The target is a single-stranded DNA-binding protein from Eubacterium, or possibly one domain of it: MLTNGVITHFEKLVGYRSKTYKAYFEKQDNSKNSKDGEKASHALFVAVPTLKELPFQNGDLIVIGKCSLKIDNTSEKAKSDSYRQLRNNCKVYTVSSVEPCLFGSKRMWHYELGCD

The starting design is a 94-residue minibinder: QTFTREQIRERQRIFRSLSDDEIRDVVENAYYKAFGPDVSPEALNSFSDSMVPRIREAVAGGRLLELLAESSDPELMRDILRSAAFFRWILRNQ

Co-folded model of the target and the binder:
Amino acid sequence: MLTNGVITHFEKLVGYRSKTYKAYFEKQDNSKNSKDGEKASHALFVAVPTLKELPFQNGDLIVIGKCSLKIDNTSEKAKSDSYRQLRNNCKVYTVSSVEPCLFGSKRMWHYELGCD
Amino acid sequence: QTFTREQIRERQRIFRSLSDDEIRDVVENAYYKAFGPDVSPEALNSFSDSMVPRIREAVAGGRLLELLAESSDPELMRDILRSAAFFRWILRNQ
Repeated sequence: MLTNGVITHFEKLVGYRSKTYKAYFEKQDNSKNSKDGEKASHALFVAVPTLKELPFQNGDLIVIGKCSLKIDNTSEKAKSDSYRQLRNNCKVYTVSSVEPCLFGSKRMWHYELGCD
Repeated sequence: QTFTREQIRERQRIFRSLSDDEIRDVVENAYYKAFGPDVSPEALNSFSDSMVPRIREAVAGGRLLELLAESSDPELMRDILRSAAFFRWILRNQ
């Protein structure tokens, strides 16, 4: 079923700084046995339209929707506490694959994210 | 495997909502994804020129599943069908 909206992306390598993106997303059934050309099994598929490179990397966090919670990097305790708060209050997905699709017609340009 | 009857009907609805040029974009994106962005224009155009009318005809006849079964590259065809939903969304949100 089609799903439209926004995601909040937390960029791991810059202290989980966050930004929202308009995105297509689809929750998926994991097929833990599929290795023979079936669609790769991820809990969440995300497609982000763009005309430029985006900073998505494996290990980053995705929350469906606009998330106002921020990771506080002012100390180790603040970071740990805010990270725990995020995970306790939101369904948090972790990016496990990133595929830039910046080819063909520009109206089709996007990133595909596999998230678990 | 893999596509339920409901999923095929949904894909048929999606493709009916797209113009031929939009279907071509979906098909060519899947081709680039499968074979890389440096494929020859001849190979790309040969594939899309044949595939767009085949999808149109299959959708009109309710035969999208047969099109998948008859495909010489079923993994690529499966990707085209699976990606139709998010590609329609992308095309409508430009």

The binder's second and fifth helices meet a site spanning the target's strands, including Tyr24, Phe45 and His110, and a stretch from Phe103 to Met108. All structures and effects on binding here are computed, not measured.

## Step 1

How would glutamine 1 to serine, glutamate 75 to serine and tryptophan 89 to phenylalanine change engagement? Only Trp89 has steady contacts, hydrogen-bonding to the target's Asn4 and resting against Ala23, Tyr24 and Pro49.

Predicted engagement hardly changes, and none is kept. Phe89 loses the hydrogen bond but keeps the packing and adds the target's Lys22, while Ser1 bonds to its Glu38.

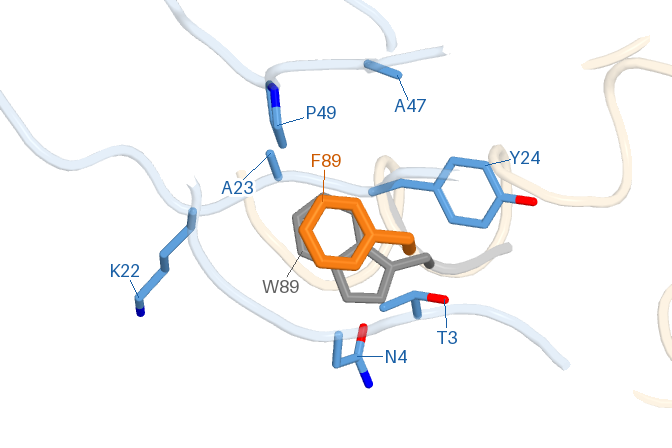
Tryptophan 89 to phenylalanine near Asn4, Tyr24 and Pro49, with the old side chain gray, the new orange and target residues blue. Each close-up shows one of several predicted models, with close polar atoms joined by dashes; some don't hold up in repeat predictions, and the text doesn't count them.

## Step 2

Is binding enhanced by aspartate 21 to proline, phenylalanine 87 to tyrosine and leucine 91 to phenylalanine? Asp21 grazes the target's Arg107, Phe87 touches Met108 and His110, and Leu91 touches Arg107 and Met108.

No, predicted binding is diminished, and they are dropped. Both new rings keep the old partners and Pro21 has none, so contacts do little to explain it.

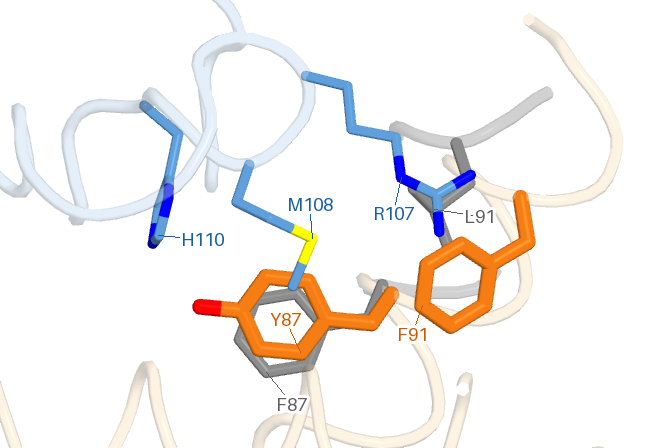
Phenylalanine 87 to tyrosine and leucine 91 to phenylalanine, beside the target's Arg107, Met108 and His110.

## Step 3

Do valine 26 to tryptophan, lysine 33 to tyrosine and tryptophan 89 to tyrosine cost affinity? Val26 brushes the target's Met108, Lys33 pairs with Glu112, and Trp89 lies against Asn4 and Tyr24.

Yes, far less predicted affinity remains, and they are discarded. No reliable pose emerges; losing the salt bridge or crowding Met108 could contribute.

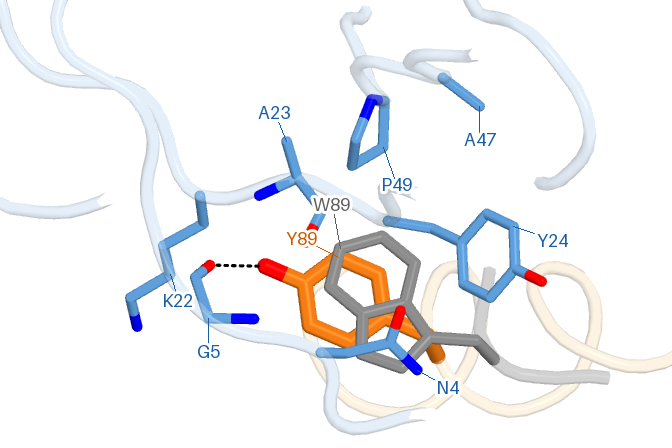
Tryptophan 89 to tyrosine, near the target's Asn4, Tyr24 and Pro49.

## Step 4

What is the effect of asparagine 29 to arginine, isoleucine 90 to alanine and glutamine 94 to methionine? Asn29 touches the target's Met108, Ile90 skims it, and Gln94 hydrogen-bonds to Arg107's backbone.

It is very unfavourable: modelled binding suffers badly, and none stays. The binder's placement becomes uncertain, perhaps partly because methionine cannot replace glutamine's side-chain hydrogen bonding.

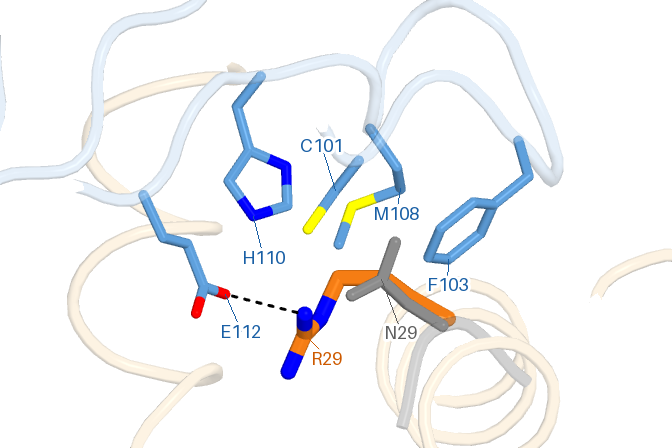
Asparagine 29 to arginine, near the target's Phe103, Met108 and His110.

## Step 5

Is phenylalanine 86 to aspartate enhancing, neutral or detrimental? Phe86 sits among the target's Tyr24, Phe45, Ala47 and His110.

It is predicted to be severely detrimental and is rejected. No dependable pose remains, probably because a small charged group is costly to bury in this largely nonpolar patch.

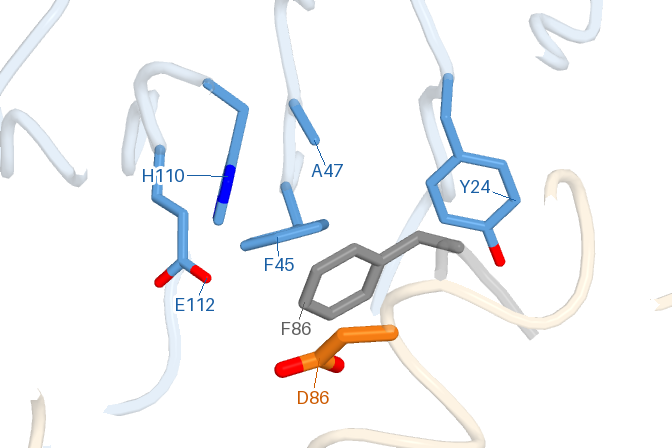
Phenylalanine 86 to aspartate, among the target's Tyr24, Phe45, Ala47 and His110.

## Step 6

How would threonine 2 to glycine, asparagine 29 to glutamine and tryptophan 89 to phenylalanine change engagement? Thr2 has no steady partner, Asn29 touches the target's Met108, and Trp89 lies against Asn4 and Tyr24.

Predicted engagement strengthens, and all three enter the best design so far. Gln29 hydrogen-bonds to the target's Phe103 backbone, Phe89 again adds Lys22, and the binder's Lys33 gains a salt bridge with the target's Glu99. Glutamine's longer reach may help, though no variant isolates it.

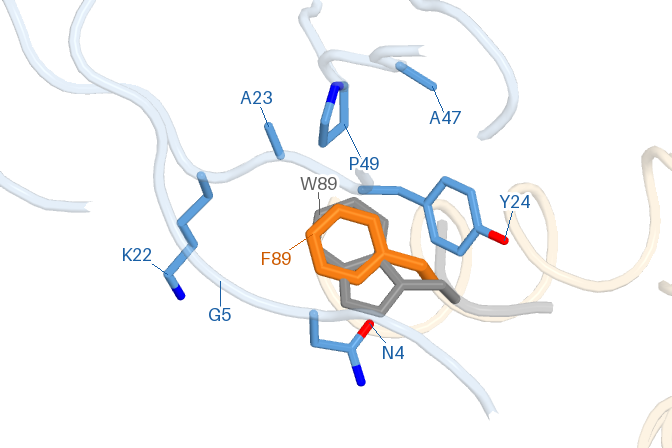
Tryptophan 89 to phenylalanine, near the target's Lys22, Tyr24 and Pro49.

## Step 7

Is binding enhanced by serine 71 to alanine, in a loop without steady target contact?

No, predicted binding is essentially unaltered, and serine stays. Alanine makes no lasting contact either.

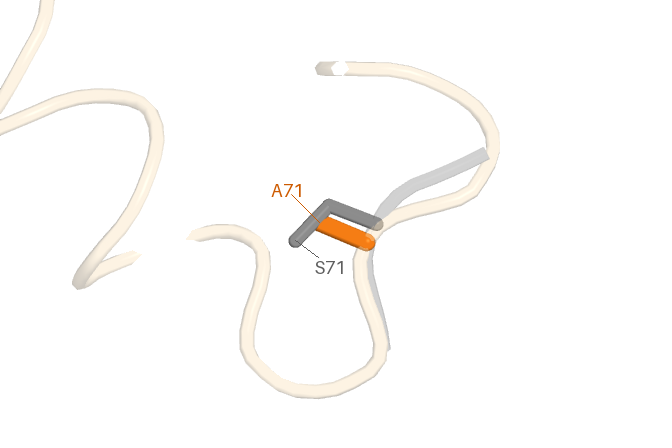
Serine 71 to alanine, with no target residue close enough to draw.

## Step 8

Do lysine 33 to tyrosine, phenylalanine 89 to lysine and isoleucine 90 to tryptophan lower affinity? Lys33 pairs with the target's Glu99 and Glu112, Phe89 covers Lys22 through Tyr24, and Ile90 touches Pro49, Met108 and His110.

Yes, predicted affinity plunges, and they are dropped. The pose is unresolved; lost salt bridges, a new charge near the target's Lys22 and added bulk are all plausible causes.

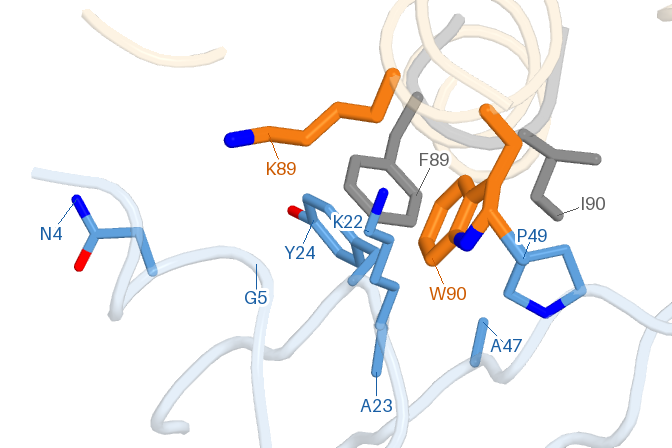
Isoleucine 90 to tryptophan and phenylalanine 89 to lysine, near the target's Lys22, Tyr24 and Pro49.

## Step 9

What follows from glutamate 10 to tyrosine, aspartate 25 to phenylalanine and leucine 91 to valine? Glu10 grazes the target's Met1 and Leu2, Asp25 pairs with Arg107, and Leu91 touches Arg107 and Met108.

Computed binding suffers greatly, and none is retained. There is no trustworthy pose, and removing Arg107's acidic partner is one possible cause.

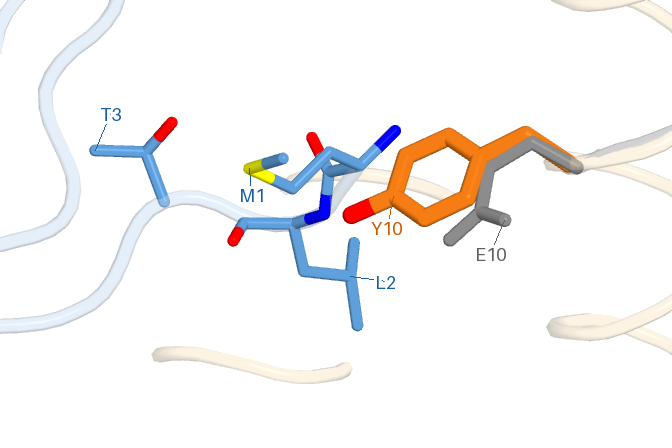
Glutamate 10 to tyrosine, laid onto the earlier pose near the target's Met1, Leu2 and Thr3.

## Step 10

Are proline 37 to valine and isoleucine 90 to valine enhancing, neutral or detrimental? Pro37 touches the target's Phe103; Ile90 touches Pro49, Met108 and His110.

The pair is neutral in prediction and is not adopted. Both valines keep those partners, suggesting that similar nonpolar side chains suffice.

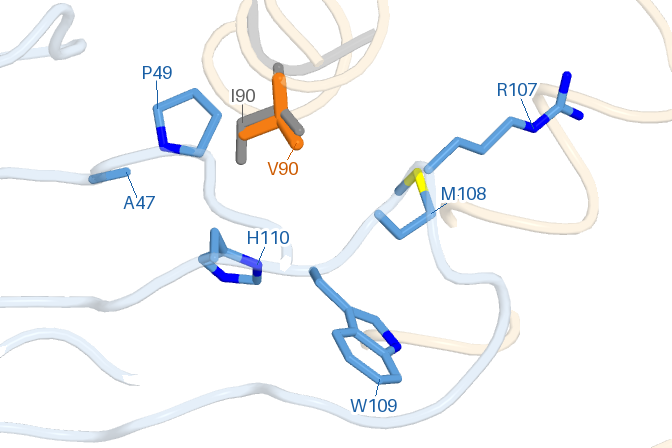
Isoleucine 90 to valine, near the target's Pro49, Met108 and His110.

## Step 11

How would glutamate 22 to asparagine and phenylalanine 86 to tyrosine change engagement? Glu22 brushes the target's Arg107; Phe86 contacts Tyr24, Phe45, Ala47 and Glu112.

Predicted engagement weakens, so both are dropped. The pose shifts: Tyr86 leaves the target's Tyr24 and Phe45 and hydrogen-bonds to Trp109's backbone. The hydroxyl may suit the nonpolar patch poorly, though the lost charge at 22 could also matter.

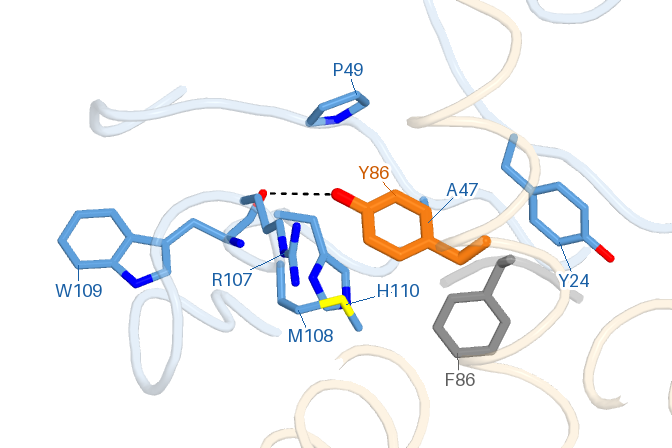
Phenylalanine 86 to tyrosine, near the target's Tyr24, Ala47, Trp109 and His110.

## Step 12

Is binding enhanced by glutamine 94 to phenylalanine? This terminal residue hydrogen-bonds to the backbone of the target's Lys106, Arg107 and Trp109.

No, modelled binding is diminished, and glutamine stays. The ring settles against the target's Lys22 and Pro49, apparently a poor trade for those bonds, and Phe89 loses its contact with Lys22.

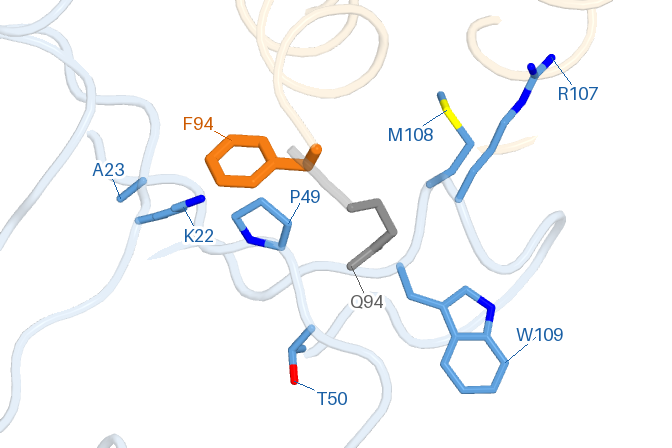
Glutamine 94 to phenylalanine, near the target's Lys22, Pro49 and Arg107.

## Step 13

Do glutamate 22 to lysine, tyrosine 32 to asparagine and glutamine 94 to glutamate reduce affinity? Glu22 skims the target's Arg107, Tyr32 rests on Phe103 and Gly104, and Gln94 bonds to the backbone around Arg107.

Yes, expected affinity is far lower, and none is kept. No convincing pose forms; charge repulsion from Arg107, lost aromatic packing and lost hydrogen bonds might each contribute.

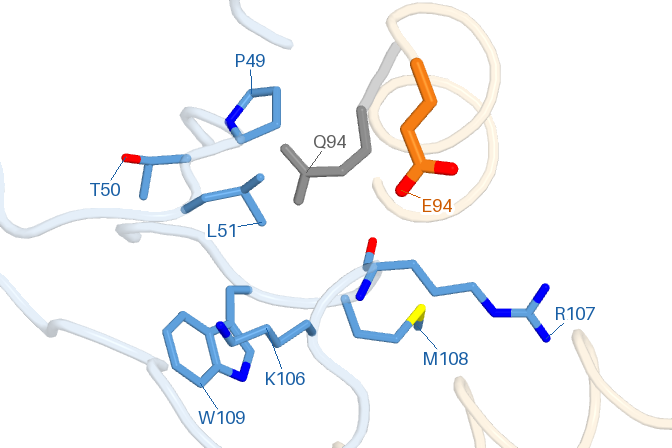
Glutamine 94 to glutamate, laid onto the earlier pose near the target's Lys106, Arg107 and Trp109.

## Step 14

What is the effect of serine 71 to alanine with phenylalanine 87 to leucine? Ser71 has no steady partner; Phe87 touches the target's Met108 and His110.

It is favourable: predicted binding improves, and both join the best design so far. Leu87 keeps only Met108. The binder's Arg11 and Asp25 gain the target's Glu26 and Ser105, respectively, while some other contacts lapse. Since Ala71 alone was neutral, leucine is the likelier cause, perhaps letting the helices settle differently.

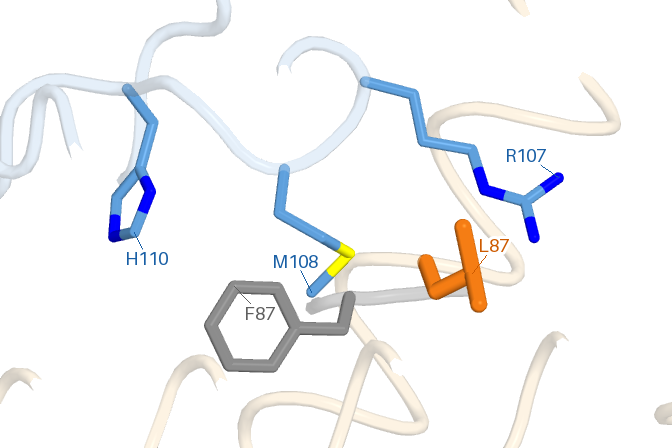
Phenylalanine 87 to leucine, beside the target's Arg107, Met108 and His110.

## Step 15

Is phenylalanine 86 to isoleucine enhancing, neutral or detrimental? Phe86 now touches the target's Tyr24, Ala47, Pro49, Met108 and His110.

It is predicted to be enhancing and is carried forward. Ile86 sits among the target's Tyr24, Phe45, Ala47 and His110, while the binder's Val26, Leu87 and Ile90 gain contacts. A compact nonpolar side chain probably lets its neighbours fit better.

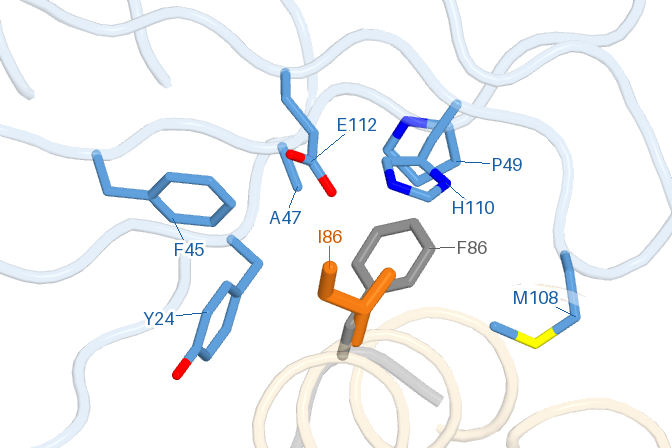
Phenylalanine 86 to isoleucine, among the target's Tyr24, Phe45, Ala47 and His110.

## Step 16

How would aspartate 25 to glutamate change engagement? Asp25 hydrogen-bonds to the target's Ser105 and pairs with Arg107.

Predicted engagement is much the same, and aspartate stays. Glutamate keeps both interactions, suggesting that either acid serves.

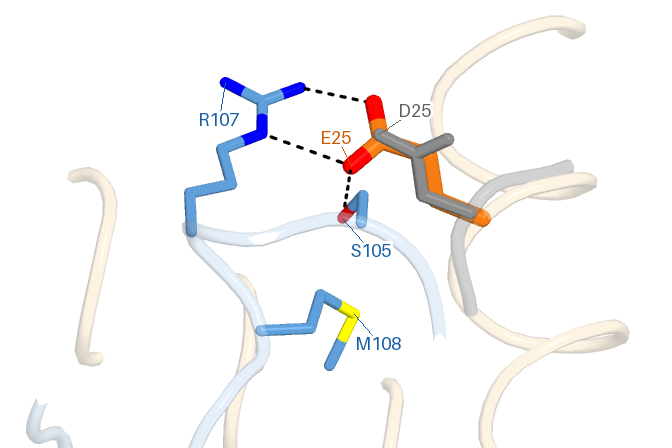
Aspartate 25 to glutamate, near the target's Ser105 and Arg107.

## Step 17

Is binding enhanced by glutamine 7 to valine, where the binder has no steady target contact?

No, computed binding barely moves, and glutamine stays. Valine finds no lasting partner either.

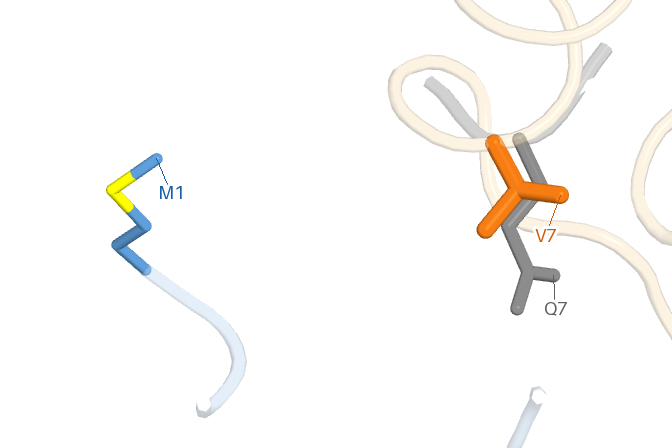
Glutamine 7 to valine, near the target's Met1.

## What the target wants

The best design overall comes from step 15, carrying Gly2, Gln29, Ala71, Ile86, Leu87 and Phe89. Its predicted binding far exceeds the starting design's, with a confidently modelled interface.

Its sequence is: QGFTREQIRERQRIFRSLSDDEIRDVVEQAYYKAFGPDVSPEALNSFSDSMVPRIREAVAGGRLLELLAEASDPELMRDILRSAAILRFILRNQ

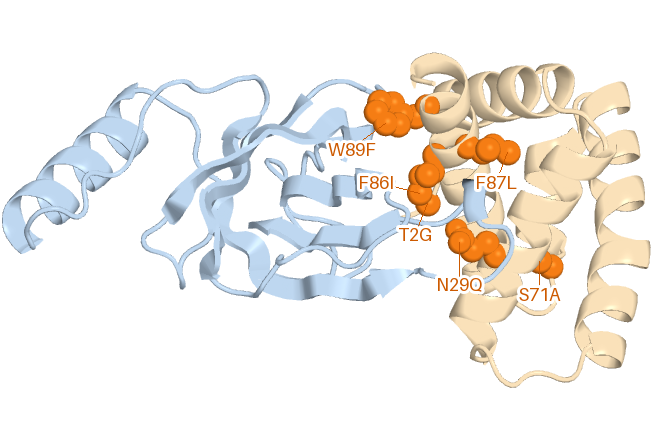
The final complex, with the target pale blue, the binder pale orange and side chains that differ from the start as orange spheres.

On the binder's fifth helix, the predictions favor compact nonpolar side chains: isoleucine at 86 against the target's Tyr24 and Phe45, leucine at 87 against Met108, and isoleucine or valine at 90 by Pro49. Phenylalanine or tryptophan suits 89, over the target's Asn4 and Tyr24.

On the second helix, the favored design has an acid at 25 for the target's Ser105 and Arg107, glutamine at 29 for backbone hydrogen bonds, tyrosine at 32 against Phe103, and lysine at 33 for Glu112. The last three were never tested alone.

The predictions argue against aspartate at 86 and phenylalanine at 94. Less certainly, because other substitutions came along, they disfavor tyrosine at 86, 87 or 89, lysine at 89, and removing the charges at 22, 25 or 33.